# Nanobody recognition of a plasmid stabilization protein

The target was a plasmid stabilization system protein from Nitrosomonadales.

Target sequence: MPVRFASSAEADLLDLWLVIAEDNLTAADTVLDSIYGTAMLIGTQPEMGRARPELAEGLRSFPTKTPYNIFYLPDSDGVIVIRVLRHARDIDAEFF

Starting nanobody, numbered sequentially rather than by an antibody scheme: EVQLVESGGGLVQAGGSLRLSCVASGISLSGRFNAWYRQPPGNERDWVATIDKDGGTEADSVKGRFTVSRDNAKNTLYLQMNSLEPEDTATYYCWDLKGNIWGQGTLVTVSS

The predicted pose of the binder on its target:
Amino acid sequence: MPVRFASSAEADLLDLWLVIAEDNLTAADTVLDSIYGTAMLIGTQPEMGRARPELAEGLRSFPTKTPYNIFYLPDSDGVIVIRVLRHARDIDAEFF
Amino acid sequence: EVQLVESGGGLVQAGGSLRLSCVASGISLSGRFNAWYRQPPGNERDWVATIDKDGGTEADSVKGRFTVSRDNAKNTLYLQMNSLEPEDTATYYCWDLKGNIWGQGTLVTVSS
């Protein structure tokens, strides 16, 4: 199933990579690879994430093994990742 | 109330171009996650493009041919469709994620 990244998700990925890379380039690449791997897994089973209707109808989230959660919309032919945000962050509907 | 209204659909020959518009009322589109979807005759509604605060993203099937954009001053979402193919024949819908608001759709027919 195709996995697509919205522009804000790509911006999130760049931002998190830059922050981590300031300290450890290899760790930054590893975190990014882990997030991409989780996104690919979500693409095979779009319903596996937790429904988040309190944020936006149709939105789902899935934790990665990193400090980041993936927020995505299932589509008839895959998923669209719209944000990648830290676990501990207070998330509200304005992020979407 | 809150509405999204599409326009600009019609009949066009293969290879032609169309520009779809989606005018919003009751909400401001600025900074929001908006999308274009299309529903080919007899098929499911498919994602075509998204636009958010950081820019637009188009589906691989239309990348290079379609471009999503938004004019916040006119509160209007656009879909520029170039190099149209018969497979692009569908009803095109705009959508607002936060409000879960769909437009009524505008029909695009691409003849060979």
């Amino acid at each position: 199933m195709p996995v697509r990244f919205a522009s804000s998700a790509e911006a999130d990925l760049l931002d998190l990579w830059l922050v981590i890379a300031e300290d450890n380039l290899t760790a930054a690449d590893t975190v990014l690879d882990s997030i991409y791997g989780t996104a690919m897994l979500i693409g095979t089973q779009p319903e596996m994430g937790r429904a988040r209707p309190e944020l936006a109808e149709g939105l789902r989230s899935f934790p990665t093994k990193t400090p980041y959660n993936i927020f995505y919309l299932p589509d008839s032919d895959g998923v669209i990742v719209i944000r990648v945000l830290r676990h501990a962050r207070d998330i509200d509907a304005e992020f979407f | 109330e809150v509405q999204l209204v599409e326009s600009g659909g019609g009949l066009v020959q293969a290879g032609g171009s169309l520009r779809l518009s989606c005018v919003a009322s009751g909400i401001s589109l600025s900074g929001r996650f908006n999308a274009w979807y299309r529903q080919p005759p007899g098929n499911e509604r498919d994602w075509v493009a998204t636009i958010d605060k950081d820019g637009g993203t188009e589906a691989d099937s239309v990348k290079g041919r379609f471009t999503v954009s938004r004019d916040n001053a006119k509160n209007t979402l656009y879909l520029q469709m170039n190099s149209l193919e018969p497979e692009d024949t569908a009803t095109y819908y705009c959508w607002d994620l936060k409000g879960n608001i769909w437009g009524q759709g505008t029909l695009v027919t691409v003849s060979s």

Every structure and every effect on binding described here came from computation, not experiment.

## 1. Positions 28 and 50

Introducing threonine in place of Ser28 and isoleucine in place of Thr50 into the binder greatly increased its predicted affinity for the target. Position 28, in CDR1, made no lasting contact before or after. In CDR2, Thr50 had only grazed the target's Ala6, whereas isoleucine also brushed Leu73, Ile80 and Ile82. The binder's Phe33 shifted from target Ala6 and Leu73 toward Ser8, Arg83 and Phe96.

A nonpolar side chain plausibly suited this hydrophobic patch, although neither mutation was tested alone. Both entered the baseline, the best design so far.

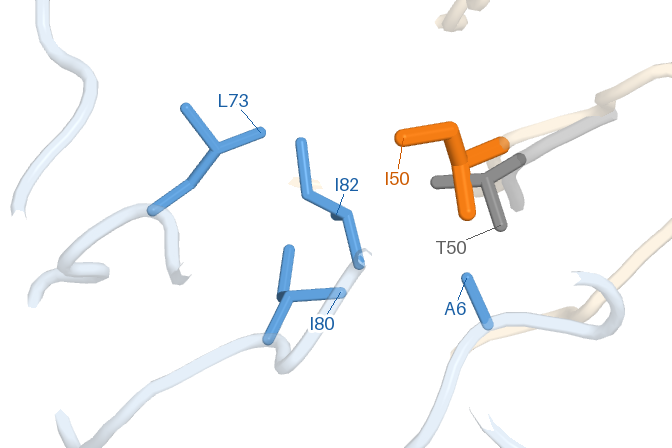
Isoleucine (new side chain, orange) in place of Thr50 (old, gray), with target residues Ala6, Leu73, Ile80 and Ile82 (blue). Throughout, dashed lines are the polar contacts of just the one model drawn; the text follows the consensus of the predictions, so the two can differ.

## 2. Positions 34 and 50

What threonine in place of both Asn34 and Ile50 produced was much weaker predicted binding. The complex could no longer be modelled reliably. Asn34, in CDR1, had made no persistent contact, so losing isoleucine from the hydrophobic patch was a natural suspect. Yet the starting design had docked with Thr50, and the CDR1 mutation may also have mattered. The baseline stood.

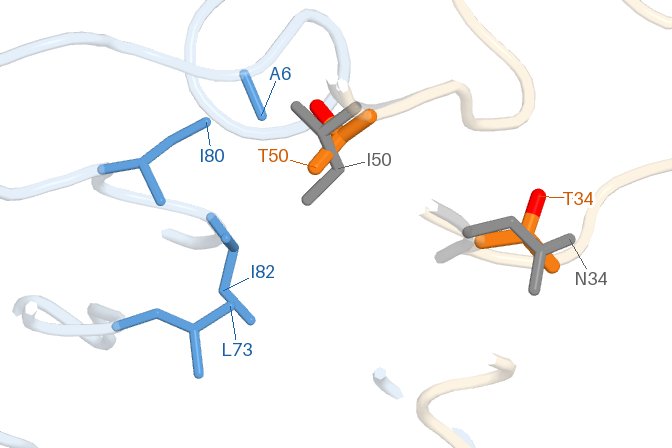
Threonine in place of Ile50 and Asn34, with target Ala6, Leu73, Ile80 and Ile82.

## 3. Position 54

Applied to the baseline, alanine in place of Asp54 was essentially binding-neutral in the prediction. This CDR2 aspartate had rested against the target's Ser7 and Ser8 and hydrogen-bonded to Ser8. Alanine kept only the Ser7 contact, suggesting that the bond contributed little, as is common where water competes for polar groups. Aspartate was retained.

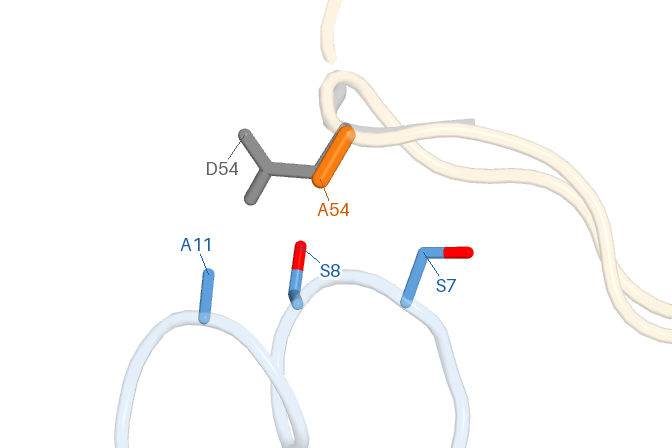
Alanine in place of Asp54, with target Ser7, Ser8 and Ala11.

## 4. Position 95

Introducing lysine in place of Trp95 sharply decreased the binder's predicted affinity. The CDR3 tryptophan had packed against the target's Leu73. Lysine instead formed a salt bridge with target Asp29, outside the usual site, while the binder's Trp47 lost target Arg4 and its Asp52 lost target Ser7. The binder had apparently shifted, and one ion pair did not seem to repay the lost packing. Trp95 stayed.

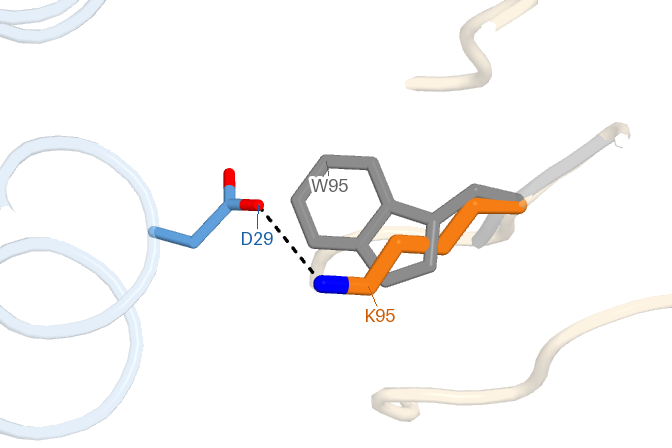
Lysine in place of Trp95, with target Asp29 and the old binder laid onto the new pose.

## 5. Positions 50 and 58

With leucine in place of Ile50 and tryptophan in place of Glu58, both in CDR2, the result was virtually unaltered predicted binding. Leucine still brushed the target's Ala6, Ile80 and Ile82, though not Leu73. Glu58 had bonded through its backbone to target Arg4, which tryptophan merely skimmed. A backbone bond to target Ser7 also passed from the binder's Gly55 to Gly56. Both positions appeared tolerant, unless opposing effects cancelled. Neither mutation was kept.

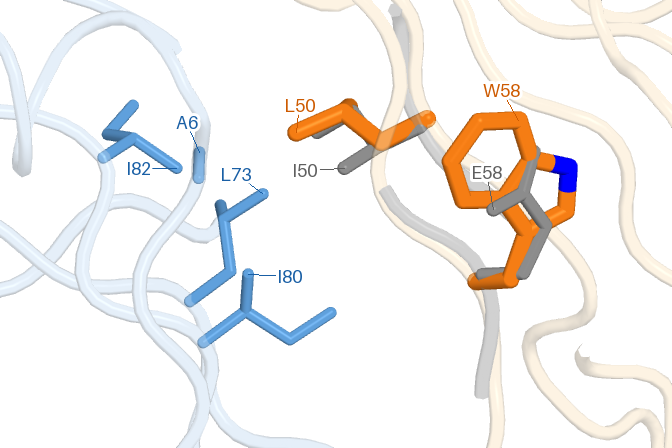
Leucine in place of Ile50 and tryptophan in place of Glu58, with target Ala6, Leu73, Ile80 and Ile82.

## 6. Position 57

Applied to the baseline, alanine in place of Thr57 was predicted to disfavor binding strongly. This CDR2 threonine had hydrogen-bonded to the backbone of the target's Ser7. Alanine has no hydroxyl to offer, and the model found no dependable docking arrangement. The bond probably helped to position the loop, and threonine remained.

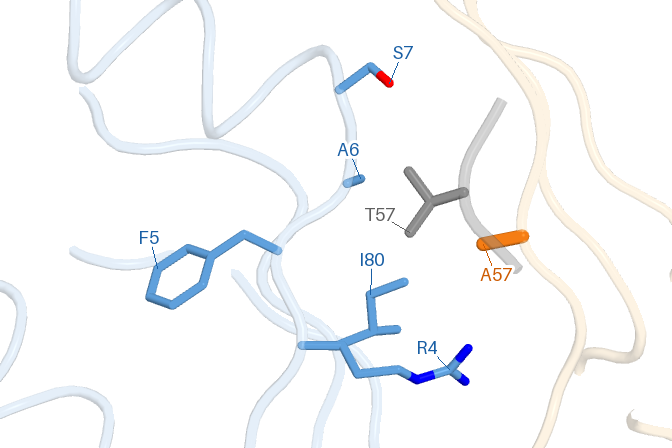
Alanine in place of Thr57, with target Arg4, Phe5, Ala6, Ser7 and Ile80.

## 7. Position 54

Introducing tryptophan in place of Asp54 increased the binder's computed affinity. Tryptophan gave up the hydrogen bond to the target's Ser8 but lay across Ser7, Ser8 and Ala11, at the start of a helix. These small residues leave room for a broad ring. Since removing the carboxylate with alanine had changed little, the added packing was the likely source of the gain. Trp54 joined the baseline.

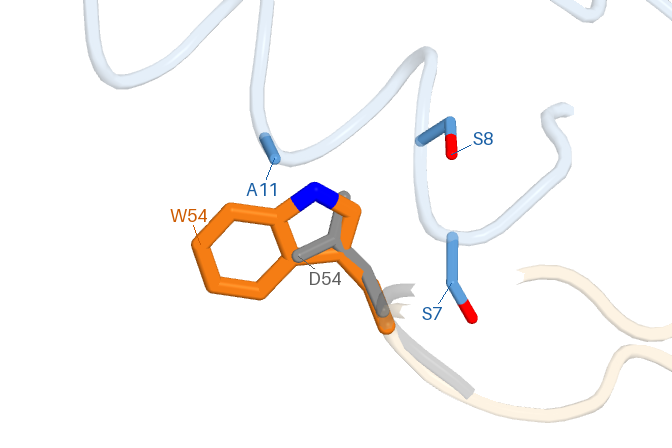
Tryptophan in place of Asp54, with target Ser7, Ser8 and Ala11.

## 8. Positions 98 and 100

What serine in place of Lys98 and tyrosine in place of Asn100 yielded was far weaker modelled binding. In CDR3, Lys98 had lain against the target's Ala93 and Phe96, and Asn100 against Glu57. The short serine scarcely reached Ala93, and tyrosine found no stable partner. New contacts, from binder Trp47 to target Asp75 and binder Leu97 to target Phe96, apparently did not compensate. The loss could not be apportioned, and both mutations were dropped.

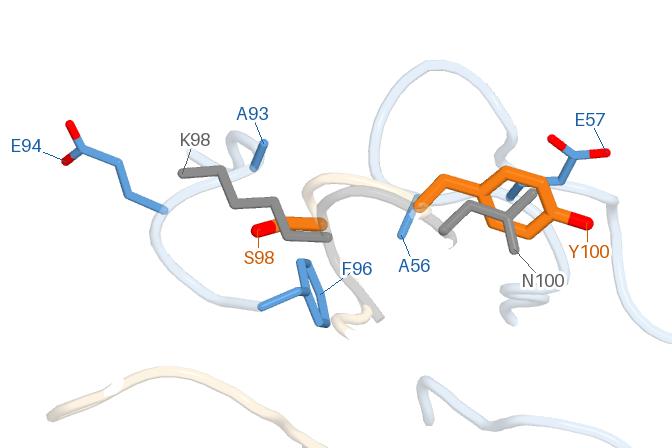
Serine in place of Lys98 and tyrosine in place of Asn100, with target Ala56, Glu57, Ala93, Glu94 and Phe96.

## 9. Positions 33 and 57

Applied together, isoleucine in place of Phe33 and isoleucine in place of Thr57 heavily disfavored binding in the model. No credible complex emerged. Phe33, in CDR1, had spanned the target's Ser8, Ile82, Arg83 and Phe96, a difficult reach for a shorter, branched side chain. At position 57, isoleucine lacked the hydroxyl, as alanine had, which alone might have explained the result. The baseline was unchanged.

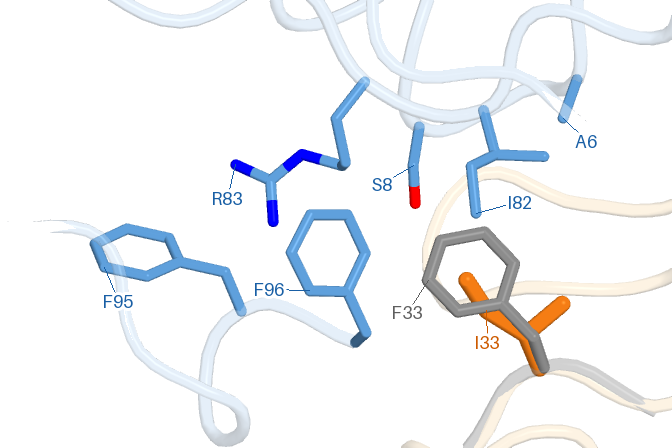
Isoleucine in place of Phe33, laid onto the earlier pose, with target Ser8, Ile82, Arg83 and Phe96.

## 10. Position 97

Introducing isoleucine in place of Leu97 greatly decreased the binder's expected affinity. The CDR3 leucine had fitted against the target's Ala56 and Leu73, whereas its isomer only grazed these and Phe96. Despite new contacts elsewhere, the binder's Thr57 also lost its bond to the backbone of target Ser7. Branching nearer the backbone probably spoiled the fit, implying that shape mattered as well as hydrophobicity. Leucine was kept.

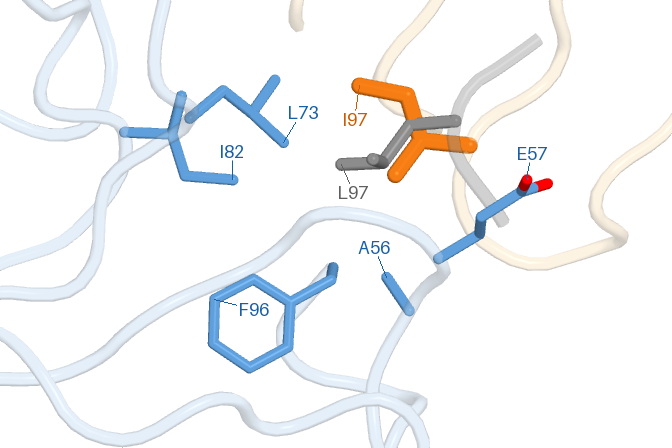
Isoleucine in place of Leu97, with target Ala56, Glu57, Leu73, Ile82 and Phe96.

## 11. Positions 54 and 98

Glutamate in place of Trp54 and leucine in place of Lys98 produced much weaker predicted binding. The binder's placement became uncertain. The first mutation removed the ring covering the target's Ser7, Ser8 and Ala11, and the second removed the lysine beside its Ala93 and Phe96. Because position 54 had already accommodated an acid, suspicion leaned toward losing Lys98, whose charge may have suited the target's acidic C-terminal region. Neither mutation was isolated or adopted.

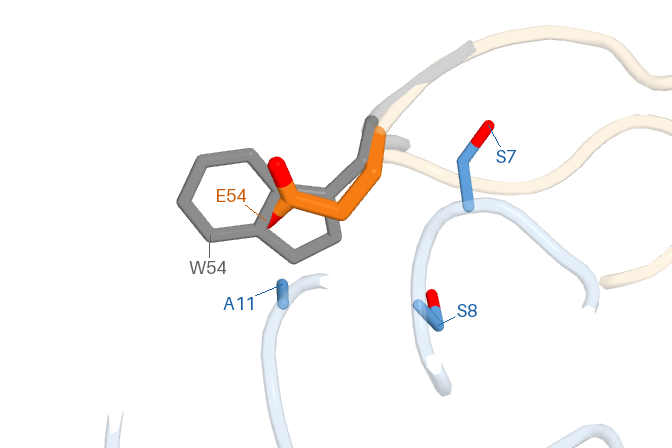
Glutamate in place of Trp54, laid onto the earlier pose, with target Ser7, Ser8 and Ala11.

## 12. Positions 33 and 54

Applied to the baseline, leucine in place of Phe33 and methionine in place of Trp54 were computed to disfavor binding strongly. Methionine preserved the contacts with the target's Ser7, Ser8 and Ala11. Leucine, however, held only Ile82 of the four target residues that phenylalanine had covered. This pointed toward position 33, though methionine may have contributed. Both aromatic residues stayed.

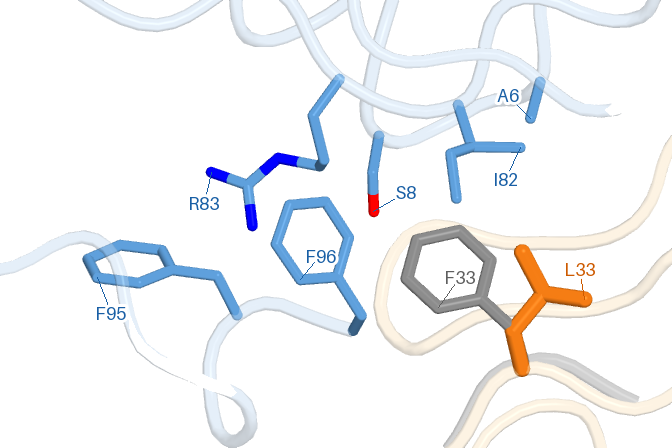
Leucine in place of Phe33, with target Ser8, Ile82, Arg83 and Phe96.

## 13. Positions 33 and 97

Introducing isoleucine in place of Phe33 and aspartate in place of Leu97 steeply decreased the binder's predicted affinity. The model could not settle on a complex. Besides losing the CDR1 ring, the design put a charge where leucine had met the target's nonpolar Ala56 and Leu73. Shedding water from a carboxylate is costly in such surroundings, but either mutation could have been responsible. Both were discarded.

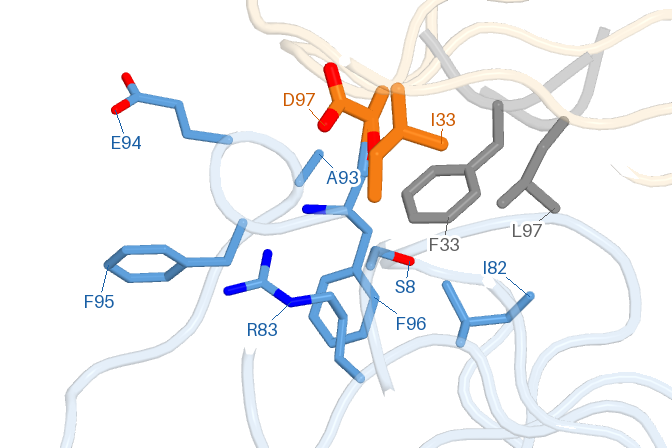
Isoleucine in place of Phe33 and aspartate in place of Leu97, with target Ser8, Ile82, Arg83 and Phe96.

## 14. Position 52

What arginine in place of Asp52 produced was far weaker computed binding. This CDR2 aspartate had nestled against the target's Ser7 and Ser8, hydrogen-bonding to both backbones and to the Ser8 side chain. Free amide groups at the start of a helix welcome a compact, negative acceptor. Arginine, a long, positive donor, presumably could not fill that role, and no trustworthy complex resulted. Asp52 remained.

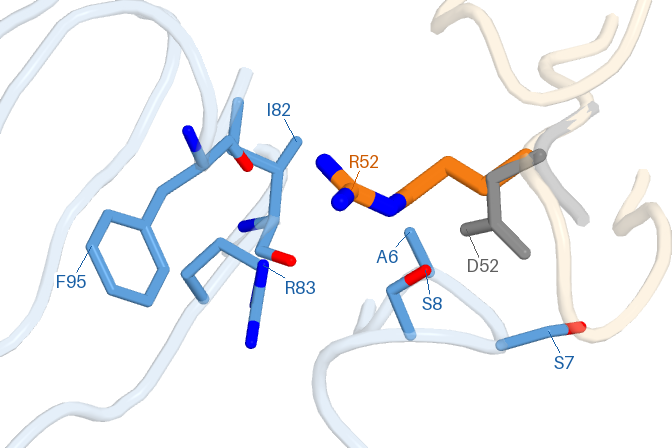
Arginine in place of Asp52, laid onto the earlier pose, with target Ala6, Ser7, Ser8 and Arg83.

## 15. Position 52

Applied to the baseline, asparagine in place of Asp52 strongly disfavored predicted binding. Again the binder could not be placed with confidence. Asparagine nearly matches aspartate in size, but is neutral and exchanges one accepting oxygen for a donor group. The target's Ser7 and Ser8 therefore seemed to need the carboxylate itself, and the baseline kept it.

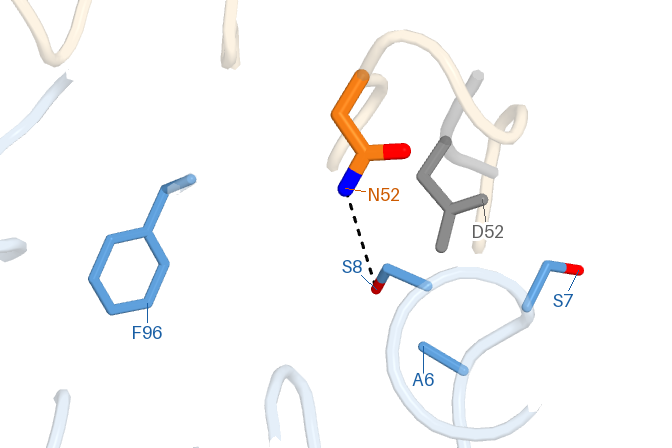
Asparagine in place of Asp52, with target Ala6, Ser7, Ser8 and Phe96.

## 16. Position 55

Introducing tyrosine in place of Gly55 greatly decreased the binder's modelled affinity. Tyrosine preserved this CDR2 position's backbone bond to the target's Ser7, packed against that residue and added a hydrogen bond to target Glu10. The binder's Thr57, however, switched its bond from the backbone of target Ser7 to that of Phe5. The contacts did not clearly explain so large a loss, though the loop may have depended on glycine's conformational freedom. Glycine stayed.

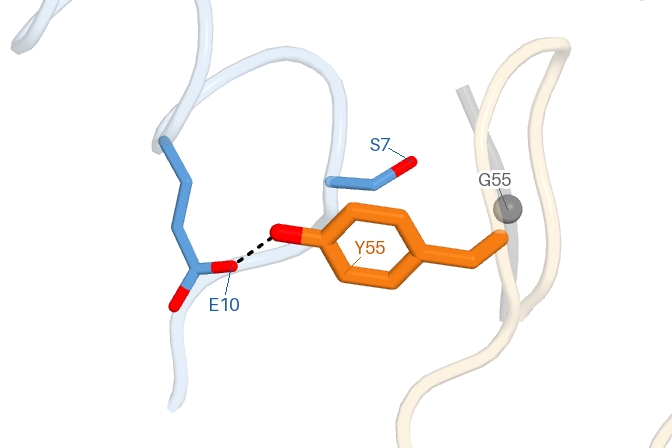
Tyrosine in place of Gly55, with target Ser7 and Glu10.

## What the predictions favored

Design 7 was the best overall, carrying threonine in place of Ser28, isoleucine in place of Thr50 and tryptophan in place of Asp54. Its interface was modelled with confidence, and its predicted binding far exceeded that of the starting nanobody.

Final sequence: EVQLVESGGGLVQAGGSLRLSCVASGITLSGRFNAWYRQPPGNERDWVAIIDKWGGTEADSVKGRFTVSRDNAKNTLYLQMNSLEPEDTATYYCWDLKGNIWGQGTLVTVSS

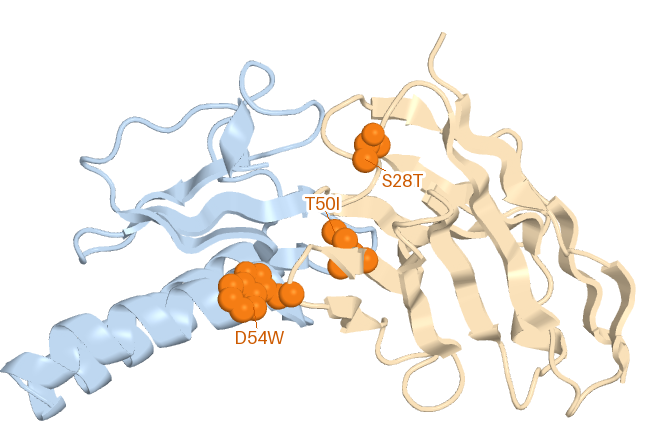
The final complex, with the target pale blue, the binder pale orange and the side chains that differ from the start as orange spheres.

At the start of the target's helix, around Ser7 and Ser8, the predictions favored a precise CDR2 arrangement: a carboxylate at 52, a threonine hydroxyl at 57 and glycine at 55. Neighboring position 54 was more permissive and did best with a broad ring reaching target Ala11.

Across the nonpolar surface, they favored Trp95 against target Leu73 and specifically leucine at 97 against target Ala56 and Leu73. Mutations made in pairs gave less direct support for an aromatic ring at 33, isoleucine or leucine at 50, and retaining Lys98 and Asn100. The framework's Trp47 and Asp60 engaged target Arg4, and its Asp46 bonded to target Ser76, but none was varied.

The changes to avoid, by these predictions, were removing the polar anchors at 52 and 57, adding bulk at 55, shrinking the ring at 33, and placing charge in the hydrophobic contacts at 95 and probably 97. Even close substitutes, asparagine at 52 and isoleucine at 97, were strongly disfavored.